Design review of a minibinder against a Frankia RapZ C-terminal domain-containing protein

The target, possibly one domain of the full protein: MTRYQITSGGYLHGDPGETDIEVDLRPYRDPHAAANLRYLTAHDQEVQDAVRGTPGVTDLVDETVARALALDEDEVTITSFCAGGRHRGPVAGEMIADGLRAAGGEVDLFHRDLGKAVVERAVREVDR

The starting binder, 70 residues long: MSEEEENEEEKEILRAQREIVIEIFLILIRMKKSGNFEDEEDRKILEEIRELLRILKRILIFLNKKIRAL

This is the structural model for those sequences.
Amino acid sequence: MTRYQITSGGYLHGDPGETDIEVDLRPYRDPHAAANLRYLTAHDQEVQDAVRGTPGVTDLVDETVARALALDEDEVTITSFCAGGRHRGPVAGEMIADGLRAAGGEVDLFHRDLGKAVVERAVREVDR
Amino acid sequence: MSEEEENEEEKEILRAQREIVIEIFLILIRMKKSGNFEDEEDRKILEEIRELLRILKRILIFLNKKIRAL
Repeated sequence: MTRYQITSGGYLHGDPGETDIEVDLRPYRDPHAAANLRYLTAHDQEVQDAVRGTPGVTDLVDETVARALALDEDEVTITSFCAGGRHRGPVAGEMIADGLRAAGGEVDLFHRDLGKAVVERAVREVDR
Repeated sequence: MSEEEENEEEKEILRAQREIVIEIFLILIRMKKSGNFEDEEDRKILEEIRELLRILKRILIFLNKKIRAL
């Protein structure tokens, strides 16, 4: 019986380890660019709504679920990564977990970088 | 043939069905991503793809749950 291990994170905090399926959310619209969402995380409903409403994200999630179900292994590892690991990656990871659970899968989800603070870059602070 | 052997045969058939459903699903996702929707006929095809994706997703969920129950 296959078990699914999903890790979300941000490439800025280090690349994902070796994984069966790597999902890269960087091509999708970054809600961090919106001023009202910049300092929120995937725990906040506003961020969840923004990512779920981003064109193409639902298709990517459904594609990922289908690919995971096609692997005939005891354990399937999935990474769901964006740049910062606070918005797109974690929310897509939750969506993938929900899809696999809906299909009867046993899923563990770990948000590697969600608790890491947004740190203003020194360049940005100098520019002000 | 034992009940366990009959269950394994049924599971193999269901896995083959799931594989076919997944392949069709992934083809349709790819077509949706790469399609040009320049006229009304193209938009009608897109709508048909969206409906097929909804149906295939439901079938996939059903097949997978049935396989895991065996």

The site centres on a helical stretch of the target, with acidic D59, D62 and E63 at one end and A66, R67, L69 and A70 further along. Beside it lie a helix end at A102 and A103 and loop residues including M1, T2 and G104. The binder covers this surface with two helices. All structures and binding effects described here are computed predictions, not measurements. Each trial makes one or more swaps in the incumbent, the best binder so far.

Trial 1. K57E and K65R, both in helix 2, are predicted to diminish binding sharply. K57 forms a salt bridge with target D62, and K65 rests against target A103. The variant has no reliable pose. Placing glutamate beside aspartate plausibly causes repulsion, though the two swaps cannot be judged separately.

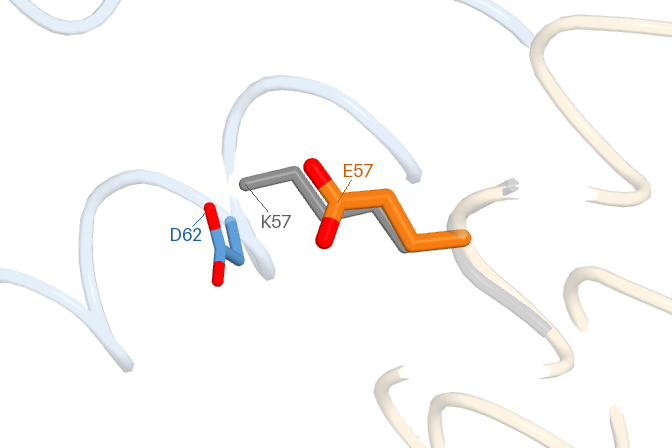
K57E is overlaid on the incumbent's pose near target D62, with the old side chain gray, the new one orange and the target's residues blue. Each close-up shows one of several predicted models, with close polar atoms joined by dashes; the text counts only contacts that most of the models share.

Trial 2. R68I, near the end of helix 2, is expected to hurt badly. The arginine lies against target M1 and G104 and hydrogen-bonds to the backbone of T2 and G104. An isoleucine side chain cannot donate such bonds, which may be why the variant cannot be placed with confidence.

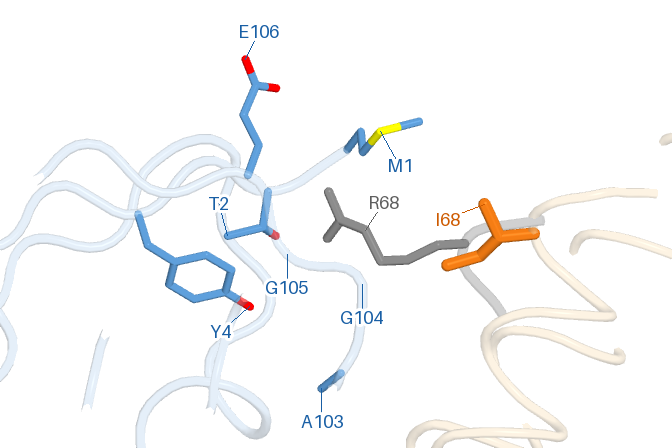
R68I is laid onto the incumbent's pose beside target M1, T2 and G104.

Trial 3. With I29V in helix 1 and K65R in helix 2, the modelled interface deteriorates greatly. I29 touches target D59 and E63, whereas valine reaches only E63. R65 keeps the contact with target A103 and adds a hydrogen bond to the backbone of A102, while binder I22 loses target A66. These mixed changes do not show which swap does the damage.

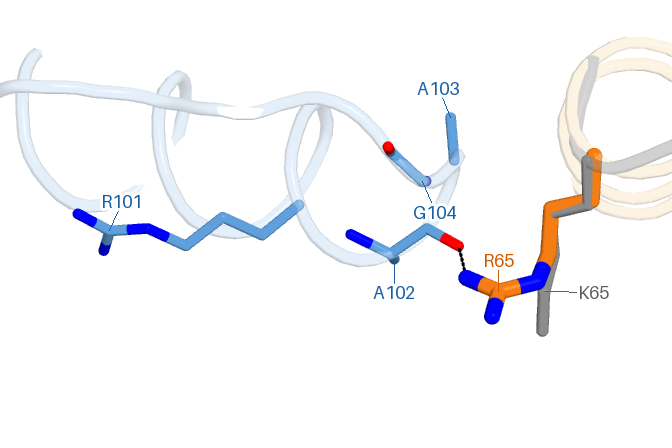
K65R is shown with target R101, A102, A103 and G104.

Trial 4. K32E, in helix 1, is predicted to diminish binding severely. The lysine lies against target D59 and forms a salt bridge with it. Reversing the charge probably turns attraction into repulsion, and no dependable pose emerges.

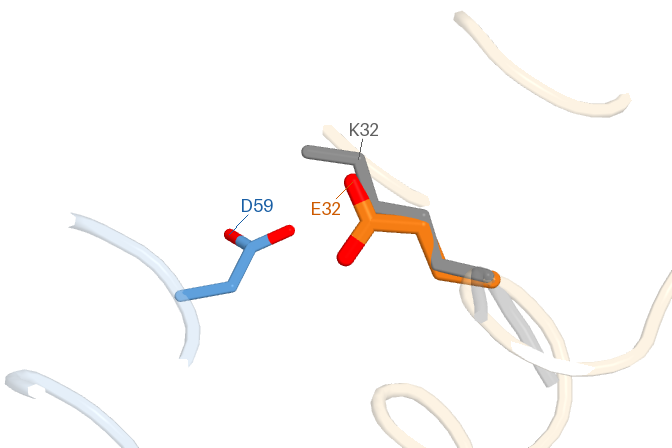
K32E is superimposed on the incumbent's pose next to target D59.

Trial 5. Pairing L26F in helix 1 with R68P in helix 2 is expected to hurt a great deal. L26 sits against target E63 and R67, and R68 bonds to the target backbone; the variant's placement is uncertain. Proline cannot supply those bonds and tends to disrupt helices, but the bulkier phenylalanine may also contribute.

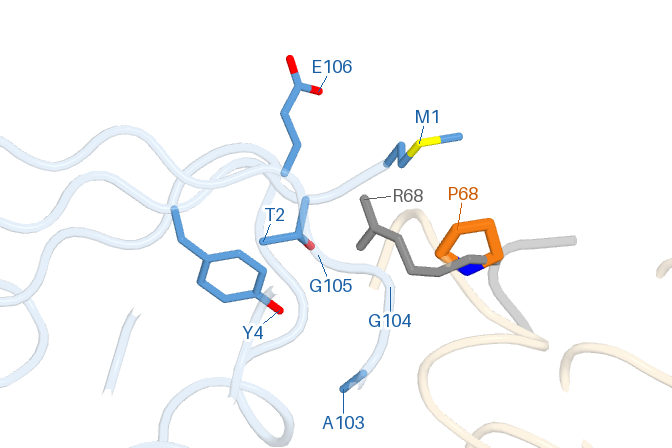
R68P is overlaid on the incumbent's pose near target M1, T2 and G104.

Trial 6. N64W and R68H, both in helix 2, make the modelled interface deteriorate steeply. N64 touches target L69 and A103 and hydrogen-bonds to the A103 backbone. Tryptophan may be too large there, and histidine too short to reproduce the bonds from R68 to target T2 and G104. Without a trustworthy pose, neither explanation can be singled out.

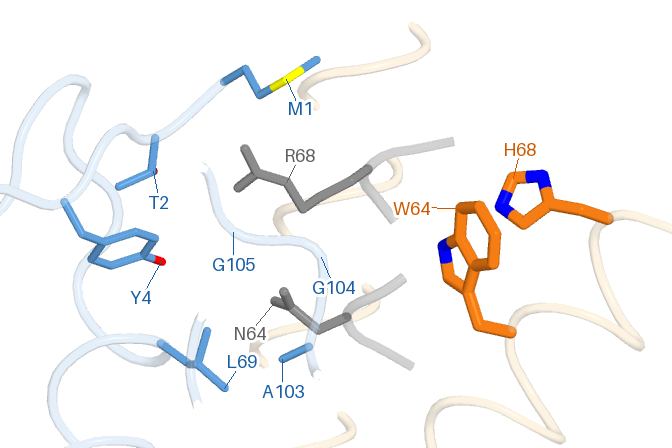
N64W and R68H are laid onto the incumbent's pose among target M1, T2, L69, A103 and G104.

Trial 7. I22M, in helix 1, is predicted to diminish binding greatly. I22 nestles against target A66, L69 and A70, a nonpolar patch. Methionine is also nonpolar, yet the binder no longer settles into a clear position, suggesting that the patch prefers isoleucine's compact, branched shape to a flexible chain.

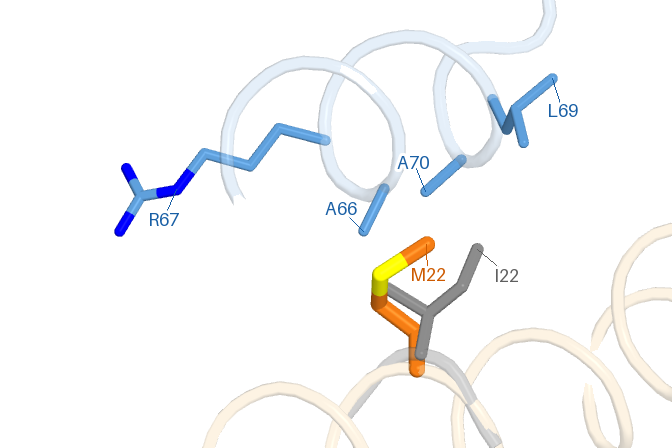
I22M is shown with target A66, R67, L69 and A70.

Trial 8. I29S, in helix 1, is expected to help. Of the isoleucine's two target partners, serine keeps E63 and gives up D59. Binder K32 stops packing against D59 but retains its salt bridge. A small polar side chain may suit these carboxylates better than a hydrocarbon that shields them from water. This variant replaces the starting design as the incumbent.

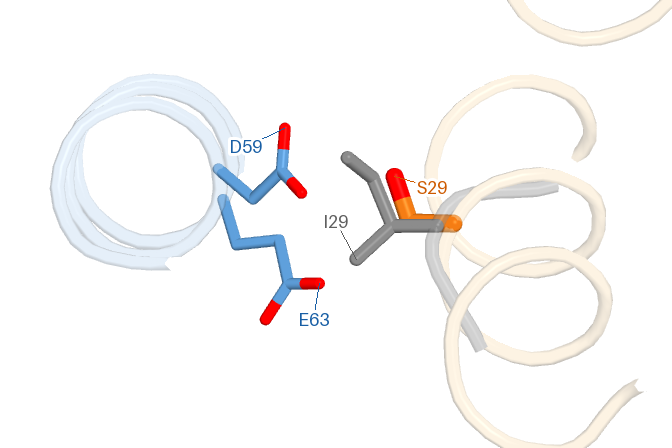
I29S is shown beside target D59 and E63.

Trial 9. With L53R in helix 2, the modelled interface deteriorates severely. L53 has no consistent contact with the target and the variant has no reliable pose, so contacts do not explain the result. The leucine might support the packing between the binder's own helices.

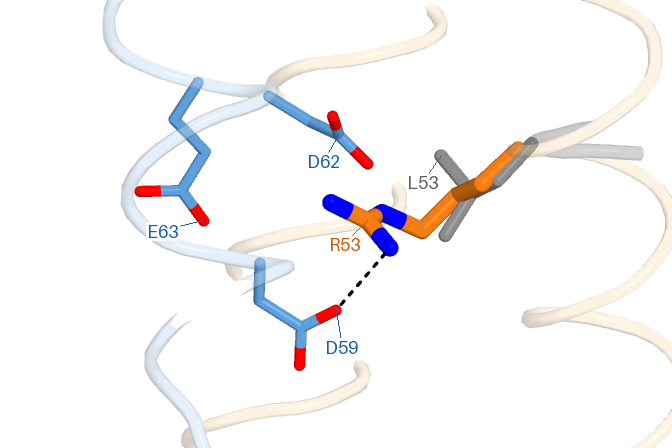
L53R is shown with target D59, D62 and E63.

Trial 10. I61V, in helix 2, is expected to hurt considerably. Both side chains touch target A103, and binder S29 even gains a hydrogen bond to target E63. The contacts leave it unclear why removing one carbon costs so much.

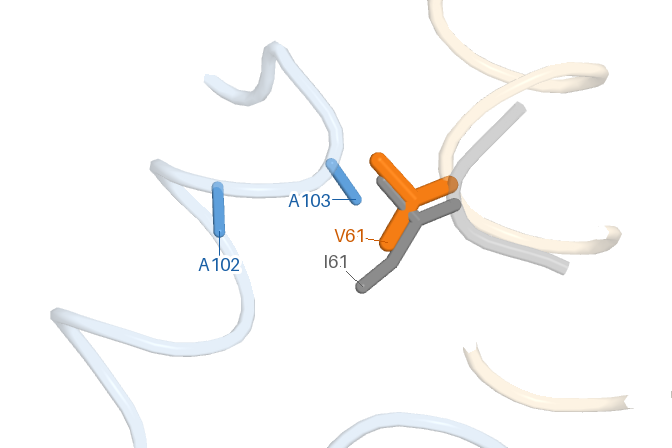
I61V is shown next to target A102 and A103.

Trial 11. L26F, now alone in helix 1, is predicted to diminish binding. Leucine touches target E63 and R67, whereas the ring meets A66 and R67, and binder I22 loses target L69. The extra bulk may disturb the neighbouring nonpolar fit.

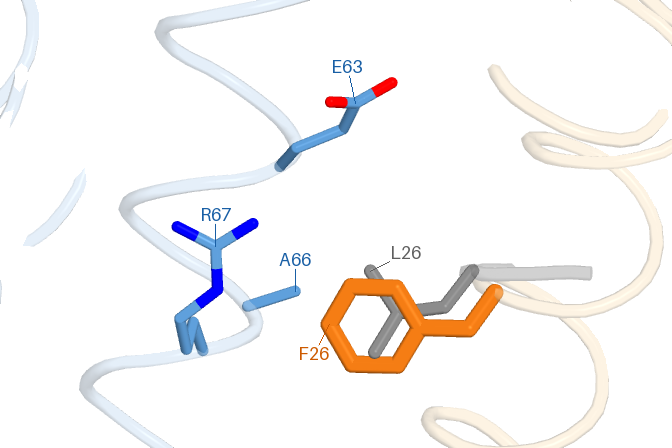
L26F is shown among target E63, A66 and R67.

Trial 12. Together, F25L in helix 1 and K65F in helix 2 are expected to hurt badly. F25 covers target D62 and A66, and K65 touches target A103. Where their replacements sit is uncertain. Losing one ring, adding the other, or both could spoil the fit.

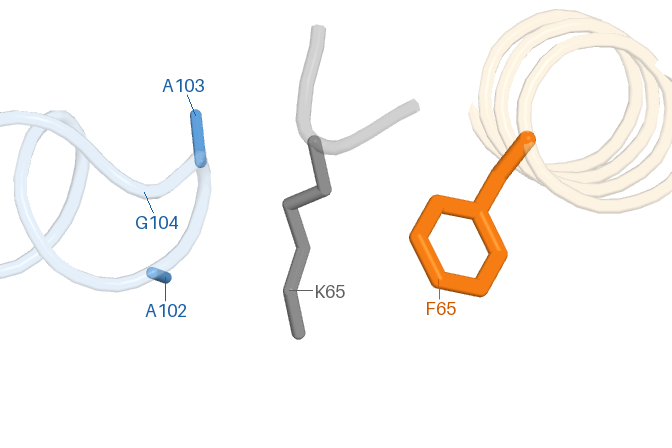
K65F is superimposed on the incumbent's pose by target A102, A103 and G104.

Trial 13. R68I is tried again, this time alongside the incumbent's S29, and the modelled interface deteriorates sharply. The arginine's hydrogen bonds to target T2 and G104 are again unavailable, and the pose is unresolved. The serine on the other helix apparently does not compensate.

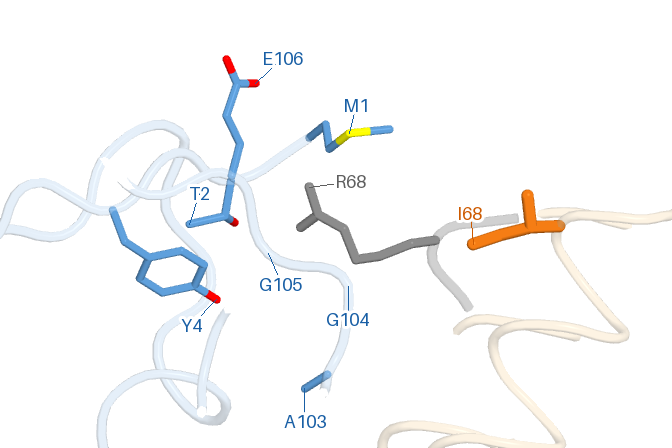
R68I is overlaid on the incumbent's pose with target M1, T2 and G104.

Trial 14. R18E, in helix 1, is predicted to diminish binding drastically. R18 only grazes target L69, too little to explain why the variant lacks a clear pose. Added negative charge may be unwelcome near a largely acidic site.

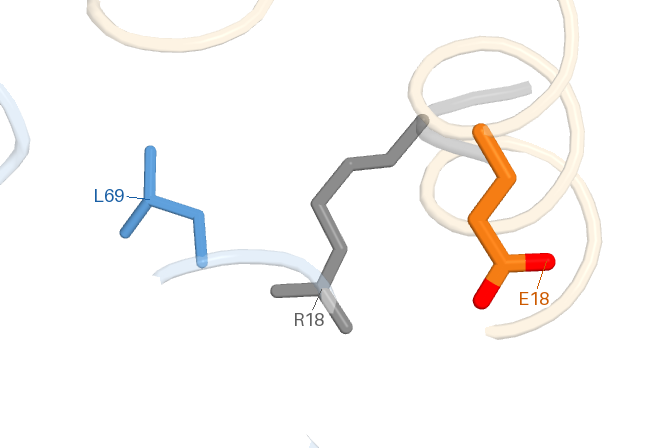
R18E is laid onto the incumbent's pose near target L69.

Trial 15. F25I, in helix 1, is expected to hurt greatly. The phenylalanine spans target D62 and A66, and with isoleucine the binder cannot be placed reliably. A broad ring probably covers this surface better than a smaller aliphatic group, which would also fit the F25L result in trial 12.

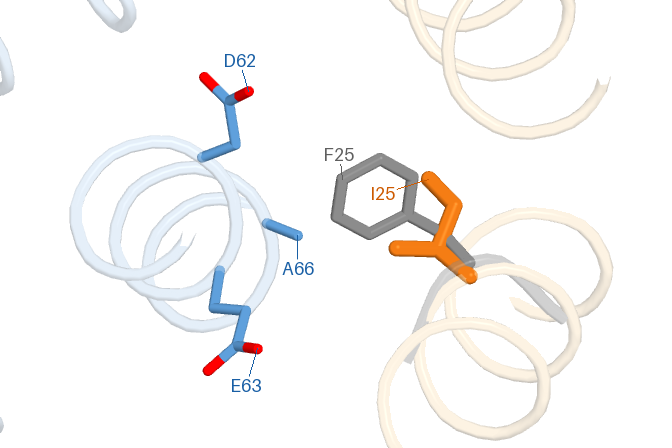
F25I is superimposed on the incumbent's pose beside target D62, E63 and A66.

Trial 16. With R15K and E19L in helix 1, the modelled interface improves. Neither original residue contacts the target consistently. Now K15 forms a salt bridge with target D72, L19 rests on target A70, and binder S29 gains a hydrogen bond to target E63. The pair seems to extend the interface with well-matched chemistry, though neither swap can be credited alone. Both join the incumbent.

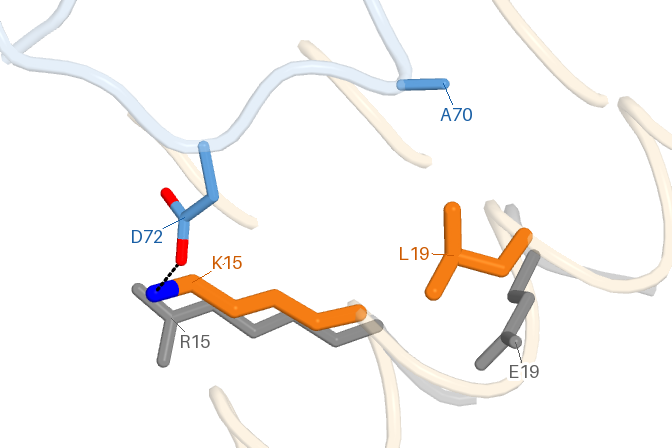
R15K and E19L are shown with target A70 and D72.

Trial 17. K32D in helix 1 and R68Y in helix 2 are predicted to diminish binding severely. K32 pairs with target D59, while R68 touches target M1, G104 and G105 and bonds to the T2 and G104 backbone. The variant has no dependable pose. Aspartate probably repels D59, and tyrosine lacks arginine's multiple hydrogen-bond donors, so either swap could be responsible.

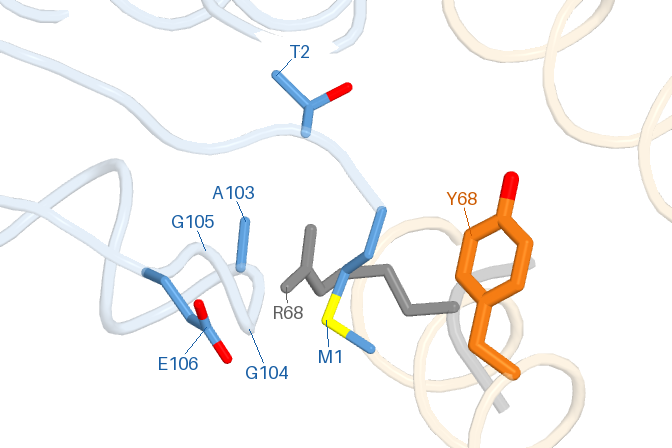
R68Y is overlaid on the incumbent's pose near target M1, T2, G104 and G105.

The best design comes from trial 16 and carries R15K, E19L and I29S. Its modelled interface is confident, and together the swaps are predicted to boost binding greatly over the start.

Its sequence: MSEEEENEEEKEILKAQRLIVIEIFLILSRMKKSGNFEDEEDRKILEEIRELLRILKRILIFLNKKIRAL

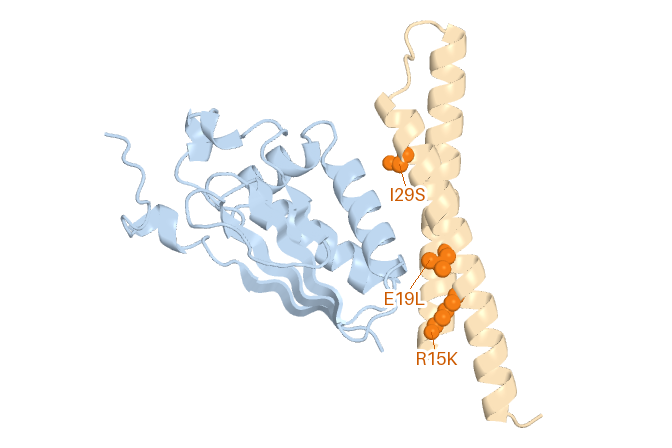
The whole final complex shows the target in pale blue and the binder in pale orange, with the R15K, E19L and I29S side chains as orange spheres.

The predictions favor a closely fitted nonpolar centre, with binder I22, F25, L26 and L60 around target A66, R67, L69 and A70, and binder I61 on target A103. Shape appears to matter, since even nonpolar replacements at 22, 25, 26 and 61 are expected to hurt. Facing target D59, E63 and D62, the preferred design has lysines at binder positions 32, 33 and 57 and a small polar serine at 29. Binder N64 and R68 supply hydrogen bonds to exposed target backbone, and K15 with L19 extends the interface to target D72 and A70. The case for binder K33 and L60 rests on contacts alone, and K57, N64 and K65 are changed only in paired swaps.

The predictions argue against acidic residues at binder positions 18, 32 and probably 57, against arginine in place of L53, and against giving up R68. They favor keeping the nonpolar centre and backbone hydrogen bonds intact while matching charge and polarity around the rim.